Redesigning a two-helix face against a small sulfur carrier protein

The target is the sulfur carrier subunit of molybdopterin synthase, from an unclassified member of the Acidobacteriota. The site poses a mixed chemical problem. Its strands present a greasy surface (Leu31, Phe33, Val77, Leu100), flanked by the loop residue Phe84 and the tail residues Pro101, Pro102 and Val103. Acidic Glu44 and Glu83 sit close by, along with exposed backbone. A binder must cover the grease and also satisfy the charges and polar groups around it. Every structure and outcome described here is a computed judgment of the interface, not a laboratory measurement.

Target sequence: MLKPVPLAPSSSAGYNSPVPPVSQTIRVTVLFFGRLKELTGHPEHSIEFADATTIEHLFALYAARHPELAKYRSSVVASRNQEFAAWDTPLRSGDEVAFLPPVSGG

The starting binder is an 82-residue helical protein. Helix 1 places Asp7 and Ala11 against the target's Phe84, Ile10 against Val77 and Glu13 against Val103. Helix 2 supplies most of the remaining contacts, with Leu43 on Phe33 and Leu100, Lys42 paired with Glu44, and Phe50 on Phe84.

Starting binder: QSVEEKDINIAVETVEEVNREVERAIEEGINFSPDEIEQMFKLLKILEKFFRRLQKEDPELAKKYLKMIKKLRRLLERMLRQ

This is the structural model for those sequences.
């Protein structure tokens, strides 16, 4: 289940602790270009997931918050670490995912 | 592990759209904001890496768009200095 987690350390390990607990959390940087940036309000955003996720699930999270984003799903290209990637690509902590909008004549 | 044609088409069209937007801004004497230019640099970096990987499958197409990307970077750099 994809849940957005604000970028913040877990309190369970003690924020003052020198070593936070090993987490199953995946932290991903997301880049939105063109009108996708305008629709989400984030040219760049950092987000955490409690479980394994894919590019598709990542996009769906933003589409749930920004319904107009959903209509671009079929015409958007995703990249992972600056390399175009399939929507079912699994994400690892530290990954950078970018969504390129469709090109329009105007 | 070949590059898919749909990805090539989107990458090509994305570079072409950036080019059209930059050329229109120059013709109209309009500057992009620094934030817009930084976003264009990030986008062009992603597209550049795509076309560099395309070189082994379609070197002529990759060379064409890598050259256009280089031109666009130079134009955007000039806009920052204005």
């Amino acid at each position: 289940m994809l849940k957005p987690v604000p970028l913040a350390p877990s309190s369970s390990a003690g924020y003052n602790s020198p070593v936070p607990p090993v987490s199953q959390t995946i932290r991903v940087t997301v880049l939105f270009f063109g009108r996708l940036k305008e629709l989400t309000g984030h040219p760049e955003h950092s987000i955490e997931f409690a479980d394994a996720t894919t590019i598709e699930h990542l996009f769906a999270l933003y589409a749930a918050r920004h319904p107009e984003l959903a209509k671009y799903r079929s015409s958007v290209v995703a990249s992972r670490n600056q390399e175009f990637a399939a929507w079912d690509t699994p994400l690892r902590s530290g990954d950078e995912v970018a969504f390129l909008p469709p090109v329009s004549g105007g | 592990q070949s590059v898919e044609e749909k990805d090539i088409n989107i990458a090509v069209e994305t570079v072409e759209e950036v080019n059209r937007e930059v050329e229109r801004a120059i013709e109209e004497g309009i500057n992009f904001s620094p934030d817009e230019i930084e976003q264009m640099f990030k986008l062009l970096k992603i597209l550049e890496k795509f076309f560099r990987r395309l070189q082994k499958e379609d070197p002529e197409l990759a060379k064409k768009y890598l050259k256009m990307i280089k031109k666009l970077r130079r134009l955007l750099e000039r806009m920052l200095r204005q």

The first design combined isoleucine 10 to aspartate with glutamine 39 to lysine. Predicted binding was greatly reduced, so the starting binder remained the running best. Ile10 had rested on the target's Val77, while Gln39 had touched Phe33 and Pro43 and hydrogen-bonded to the backbone of Pro43. The new contacts could not be modelled reliably. A likely factor is the negative charge placed against greasy Val77, though the two edits were not separated.

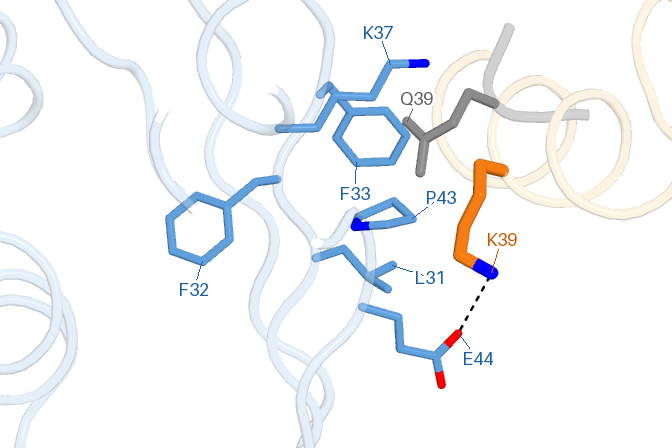
Glutamine 39 to lysine, with the old side chain in gray, the new one in orange and target residues including Phe33, Pro43 and Glu44 in blue. These views use one predicted model apiece and draw its polar contacts as dashes; the text counts only contacts that most of the models share.

The next design carried glutamate 17 to phenylalanine and phenylalanine 50 to tyrosine. It was predicted to bind worse, and the running best was kept. Glu17, on helix 1, had only grazed the target's Ser104; Phe17 grazed Gly34 as well. Tyr50 still covered Phe84, Ile46 now reached Phe84, and Lys49 gained a salt bridge with Glu83. These contacts do not explain the loss.

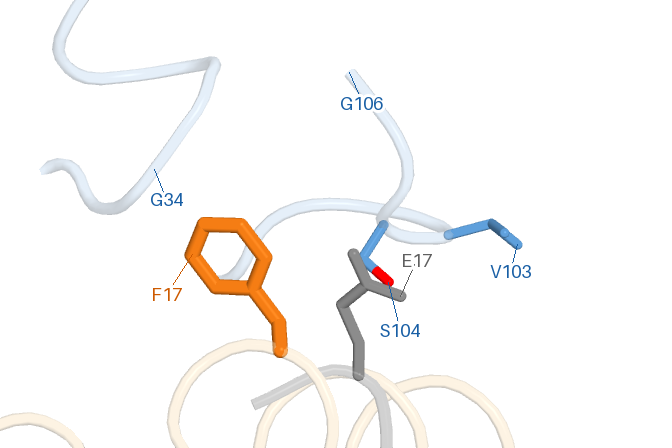
Glutamate 17 to phenylalanine, near the target's Gly34, Val103 and Ser104.

Glutamate 17 to arginine was then paired with leucine 43 to glutamine. The pair was predicted to weaken binding, and the running best did not change. Leu43 lies mid-helix 2, against the target's Phe33 and Leu100. Neither new side chain had a dependable modelled position, but a polar amide is probably a poor replacement for leucine between two greasy residues.

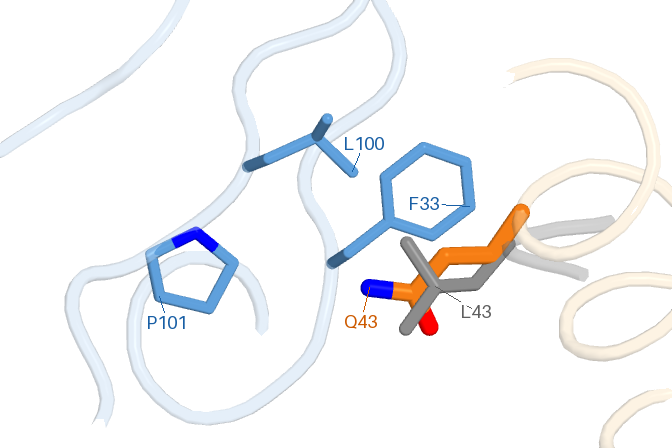
Leucine 43 to glutamine, beside the target's Phe33, Leu100 and Pro101.

Another design joined glutamate 17 to histidine with leucine 43 to phenylalanine. Predicted binding was greatly reduced, and the running best stood. Phenylalanine keeps the greasy character of Leu43 but is bulkier, so limited room beside Phe33 and Leu100 may have contributed. The model was too unsure of the new contacts to confirm this, and His17 may share the blame.

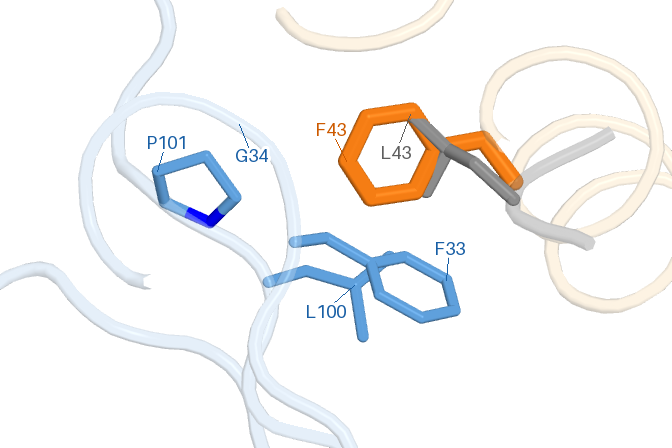
Leucine 43 to phenylalanine, beside the target's Phe33, Gly34 and Leu100.

Glutamate 17 to methionine came together with phenylalanine 50 to leucine. This design was predicted to bind worse and was set aside. Phe50 had covered the target's Phe84, and leucine gives up the aromatic ring there, which may have cost something. Tyr50 had kept a ring and its design had also fallen short, so a ring alone was evidently not enough. The new contacts were again unclear.

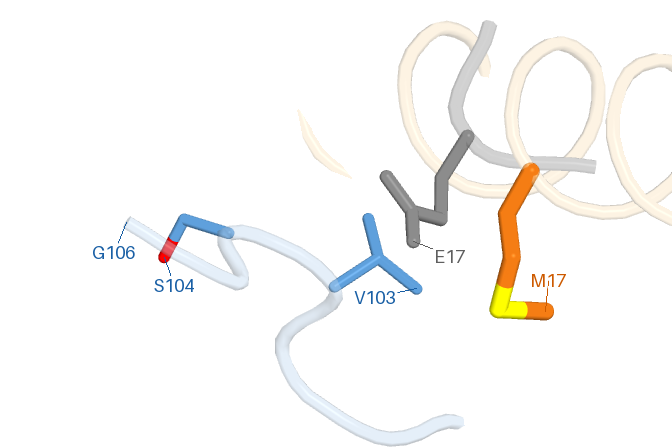
Glutamate 17 to methionine, near the target's Val103 and Ser104.

The following design held glutamate 38 to lysine and glutamine 39 to histidine. Predicted binding was greatly improved, and both edits were carried forward in a new running best. Residue 38 had no lasting contact with the target before or after. His39 kept Phe33 and Pro43, added Leu31, and hydrogen-bonded to the backbone of both Phe32 and Pro43. Lys42 also reached Leu31. Histidine's ring can be both flat and polar, which plausibly suits this mixed patch, although Lys38 cannot be ruled out as a contributor.

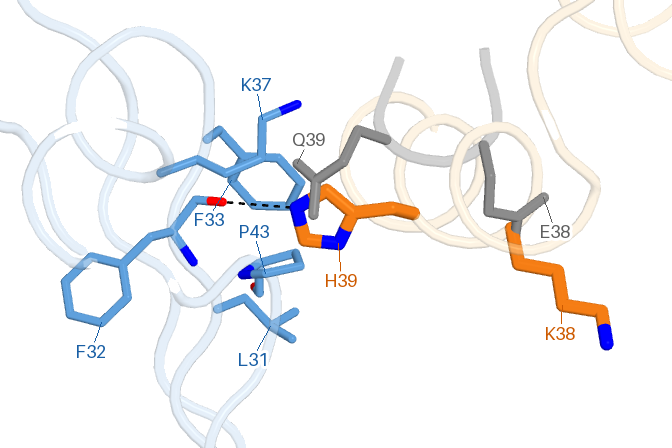
Glutamine 39 to histidine and glutamate 38 to lysine, near the target's Leu31, Phe32, Phe33 and Pro43.

On that background came glutamate 13 to lysine and isoleucine 46 to valine. Predicted binding was greatly reduced, and the running best stayed in place. Glu13 had hydrogen-bonded to the target's Ser104; Lys13 lay against Val103 instead. Val46 still met Gln82 and Phe84, but it is smaller than isoleucine and probably filled the space less well. The contacts account for only part of so large a drop.

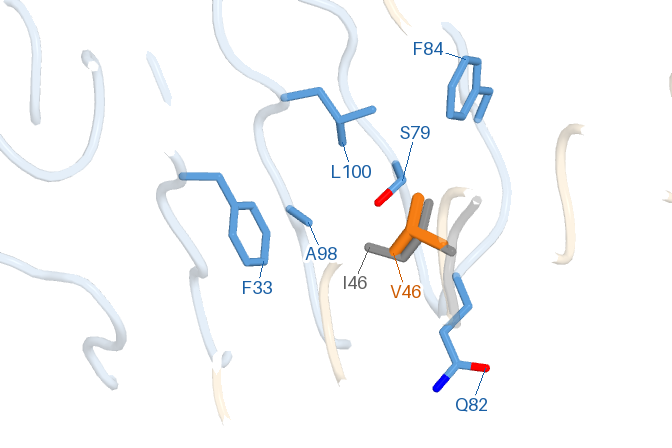
Isoleucine 46 to valine, near the target's Phe33, Gln82 and Phe84.

Leucine 47 to tyrosine was tried with arginine 53 to phenylalanine. The design was predicted to bind far worse and was not kept. Leu47 had just brushed the target's Leu100, whereas Tyr47 lay against both Phe84 and Leu100. Residue 53 made no lasting contact in either form, and His39 lost its hydrogen bond to the Pro43 backbone. More contact at residue 47 came with a poorer prediction, and the contacts do not say why.

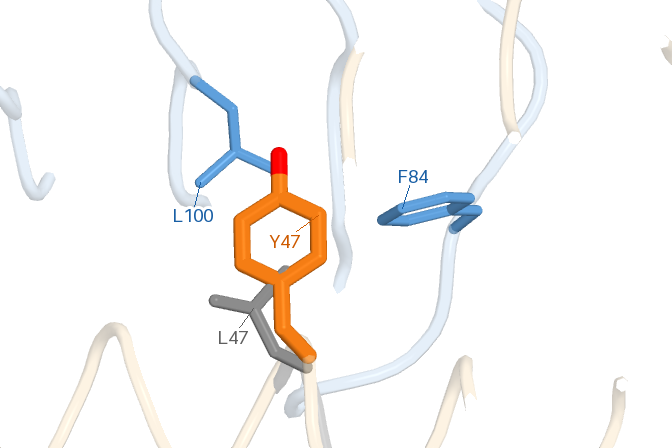
Leucine 47 to tyrosine, beside the target's Phe84 and Leu100.

Next came histidine 39 to valine with arginine 53 to lysine. The pair was predicted to weaken binding greatly, and the running best held. Val39 still touched the target's Phe33 and Pro43 but lost Leu31 and both backbone hydrogen bonds. Lys53, by contrast, gained a salt bridge with Glu83. The likelier weakness is valine, whose side chain cannot hydrogen-bond, but the edits were tested only together.

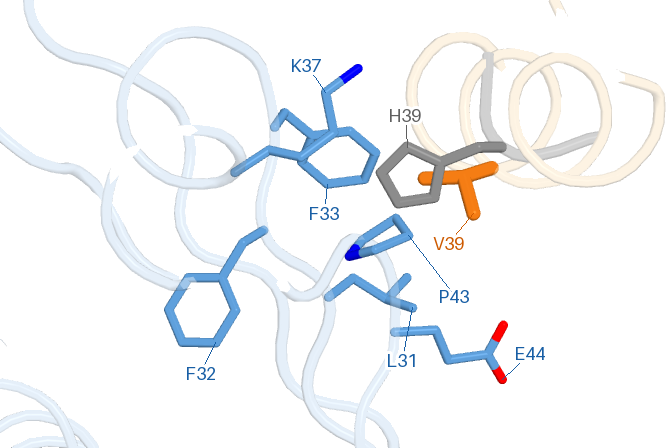
Histidine 39 to valine, near the target's Leu31, Phe32, Phe33 and Pro43.

The next pair was aspartate 7 to tryptophan and lysine 49 to arginine. Predicted binding was improved, and the design became the running best. Asp7 had touched only the target's Phe84; Trp7 covered Val77, Phe84 and Ala85. Arg49 exchanged a hydrogen bond with Gln82 for a salt bridge with Glu83, while still touching Gln82. Nearby, Lys6 gained a hydrogen bond to the backbone of Ser74. A broad greasy ring on greasy residues and a positive charge facing an acid both make sense, but their shares are unknown.

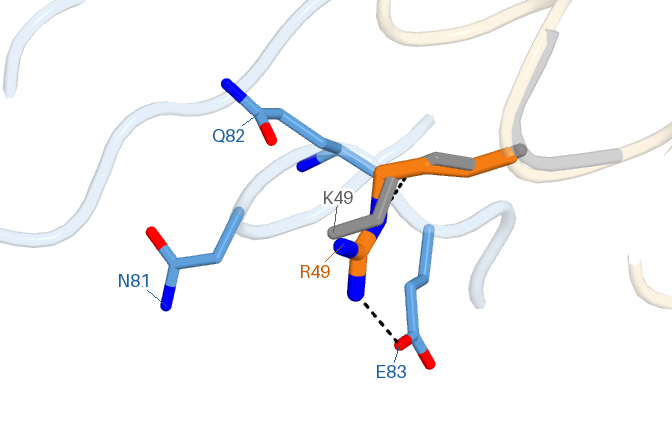
Lysine 49 to arginine, near the target's Asn81, Gln82 and Glu83.

Histidine 39 to tryptophan was then combined with lysine 45 to asparagine. Predicted binding was essentially unchanged, so the running best was retained. Trp39 kept the target's Leu31, Phe33 and Pro43 but gave up the backbone hydrogen bonds. Residue 45 merely grazed Gln82 in both forms. Arg49 gained a hydrogen bond to Gln82, while Lys42 lost Leu31. Tryptophan's larger aromatic surface may have offset the lost polar contacts.

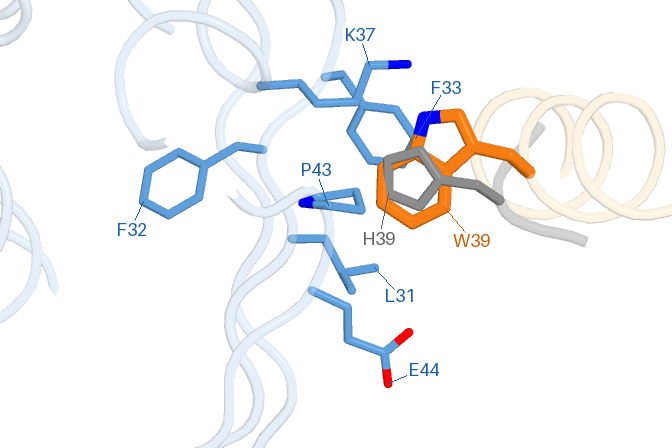
Histidine 39 to tryptophan, near the target's Leu31, Phe32, Phe33 and Pro43.

Glutamate 13 to asparagine accompanied arginine 20 to asparagine. Predicted binding was about the same, and neither edit was adopted. Asn13 stayed against the target's Val103, as Glu13 had, while Asn20 lost a faint touch on the same residue. With so little contact altered, a flat result is unsurprising.

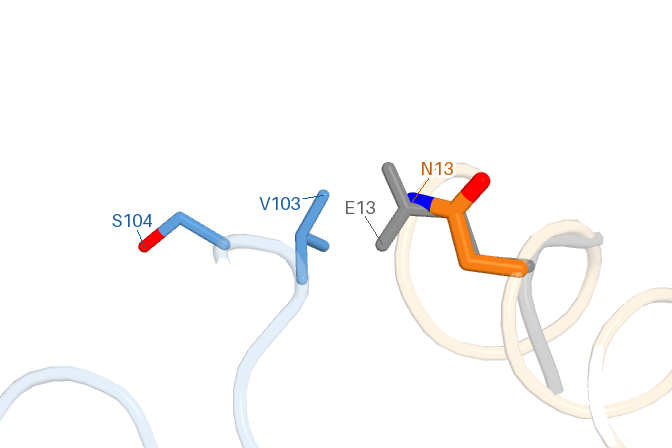
Glutamate 13 to asparagine, beside the target's Val103 and Ser104.

A further design had glutamate 13 to glutamine and leucine 43 to serine. It was predicted to bind worse, leaving the running best as it was. Gln13 kept its place on the target's Val103. Ser43 still touched Phe33 but lost Leu100, which Thr14 picked up. Serine is small and polar, so it probably covered the greasy patch less well than leucine.

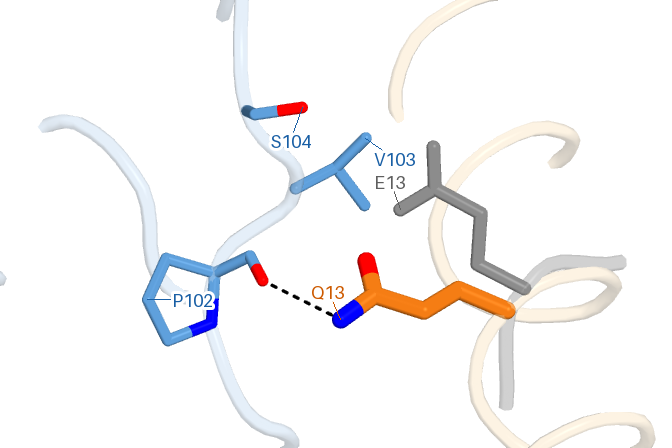
Glutamate 13 to glutamine, near the target's Pro102, Val103 and Ser104.

Lysine 6 to isoleucine was paired with leucine 61 to glutamine. Predicted binding was much the same, and the running best was kept. Lys6 had hydrogen-bonded to the backbone of the target's Ser74; Ile6 lost that bond and lightly touched Val77. Residue 61, on helix 3, had no lasting target contact either way. A small greasy gain may have balanced the polar loss.

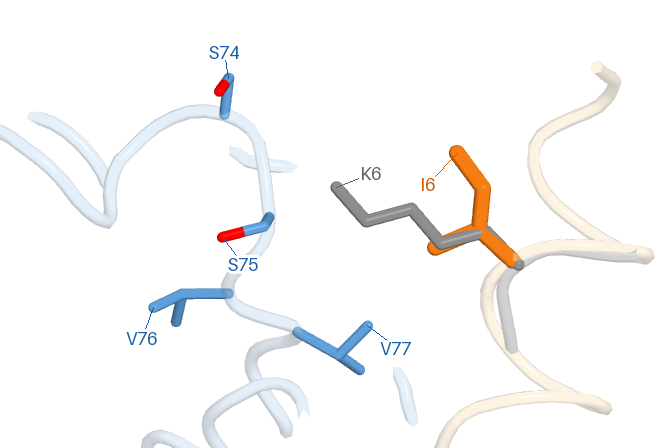
Lysine 6 to isoleucine, near the target's Ser74, Ser75, Val76 and Val77.

Glutamate 13 to glutamine returned, now with leucine 47 to arginine. Predicted binding was greatly reduced, and the design was dropped. Leu47 had lightly touched the target's Phe84 and Leu100, and a positive charge is a doubtful neighbor for such greasy residues. The model gave no reliable view of the new contacts, so this remains an inference.

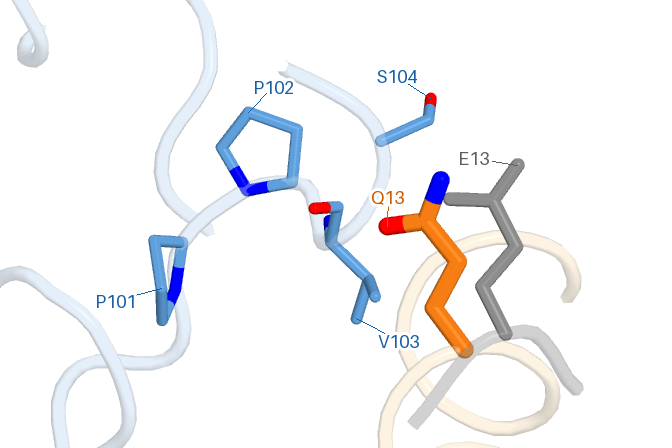
Glutamate 13 to glutamine, laid onto the earlier design's pose near the target's Pro101, Pro102, Val103 and Ser104.

Isoleucine 10 to valine was combined with threonine 14 to histidine. Predicted binding was improved, and both edits entered the running best. Val10 kept the target's Val77 and Leu100 but let go of Pro102. His14 turned Thr14's faint touches on Leu100 and Val103 into firm contacts and hydrogen-bonded to the backbone of Pro101. Glu13 gained a hydrogen bond to the backbone of Val103. Histidine's mix of ring and polar groups plausibly suits the tail, though the pair was not split.

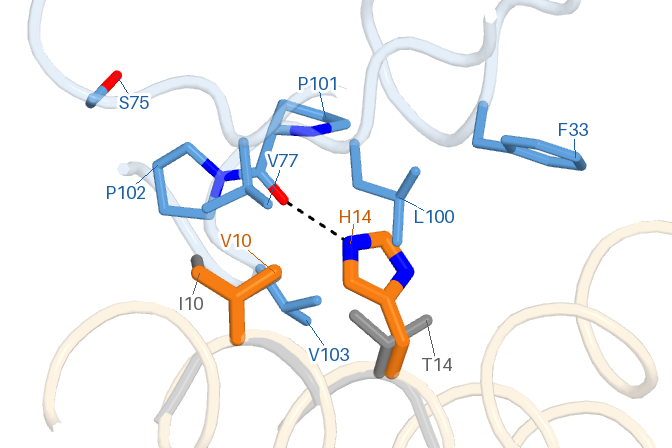
Isoleucine 10 to valine and threonine 14 to histidine, near the target's Val77, Leu100, Pro101 and Val103.

That design was the overall best, predicted to bind far better than the starting binder. It carries six edits: Trp7, Val10, His14, Lys38, His39 and Arg49.

Final binder: QSVEEKWINVAVEHVEEVNREVERAIEEGINFSPDEIKHMFKLLKILERFFRRLQKEDPELAKKYLKMIKKLRRLLERMLRQ

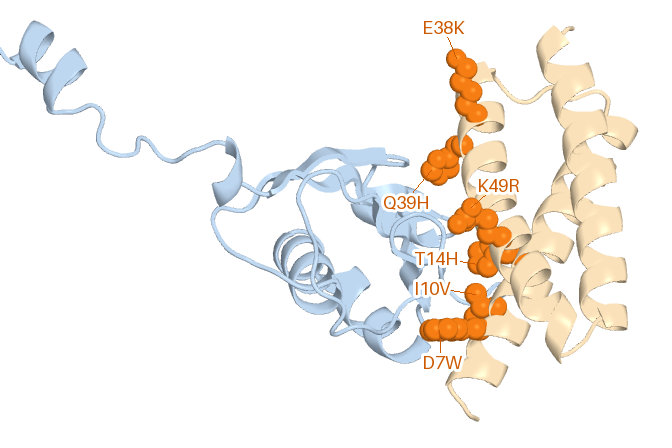
The whole final complex, with the target in pale blue, the binder in pale orange and the side chains that differ from the start shown as orange spheres.

The predictions favor a binder that covers the target's greasy center and answers its polar rim. Residue 43 carries the center and favors leucine: glutamine, serine and phenylalanine all appeared in weaker designs. Residue 10 suits a greasy side chain, valine or isoleucine, and aspartate is best avoided. Residue 39 favors an aromatic ring; histidine did well and tryptophan held level, whereas lysine and valine came in much weaker designs. Phenylalanine at 50 and isoleucine at 46 are worth keeping. Tryptophan at 7, histidine at 14 and arginine at 49 look favorable, each with a partner edit that may share the credit. Lys42 and Arg49 answer the target's Glu44 and Glu83. Tyrosine or arginine at 47 is best avoided, as are changes to Glu17, where all four replacements came in weaker designs. Because nearly every lesson rests on paired edits, single changes would be the clearest next test.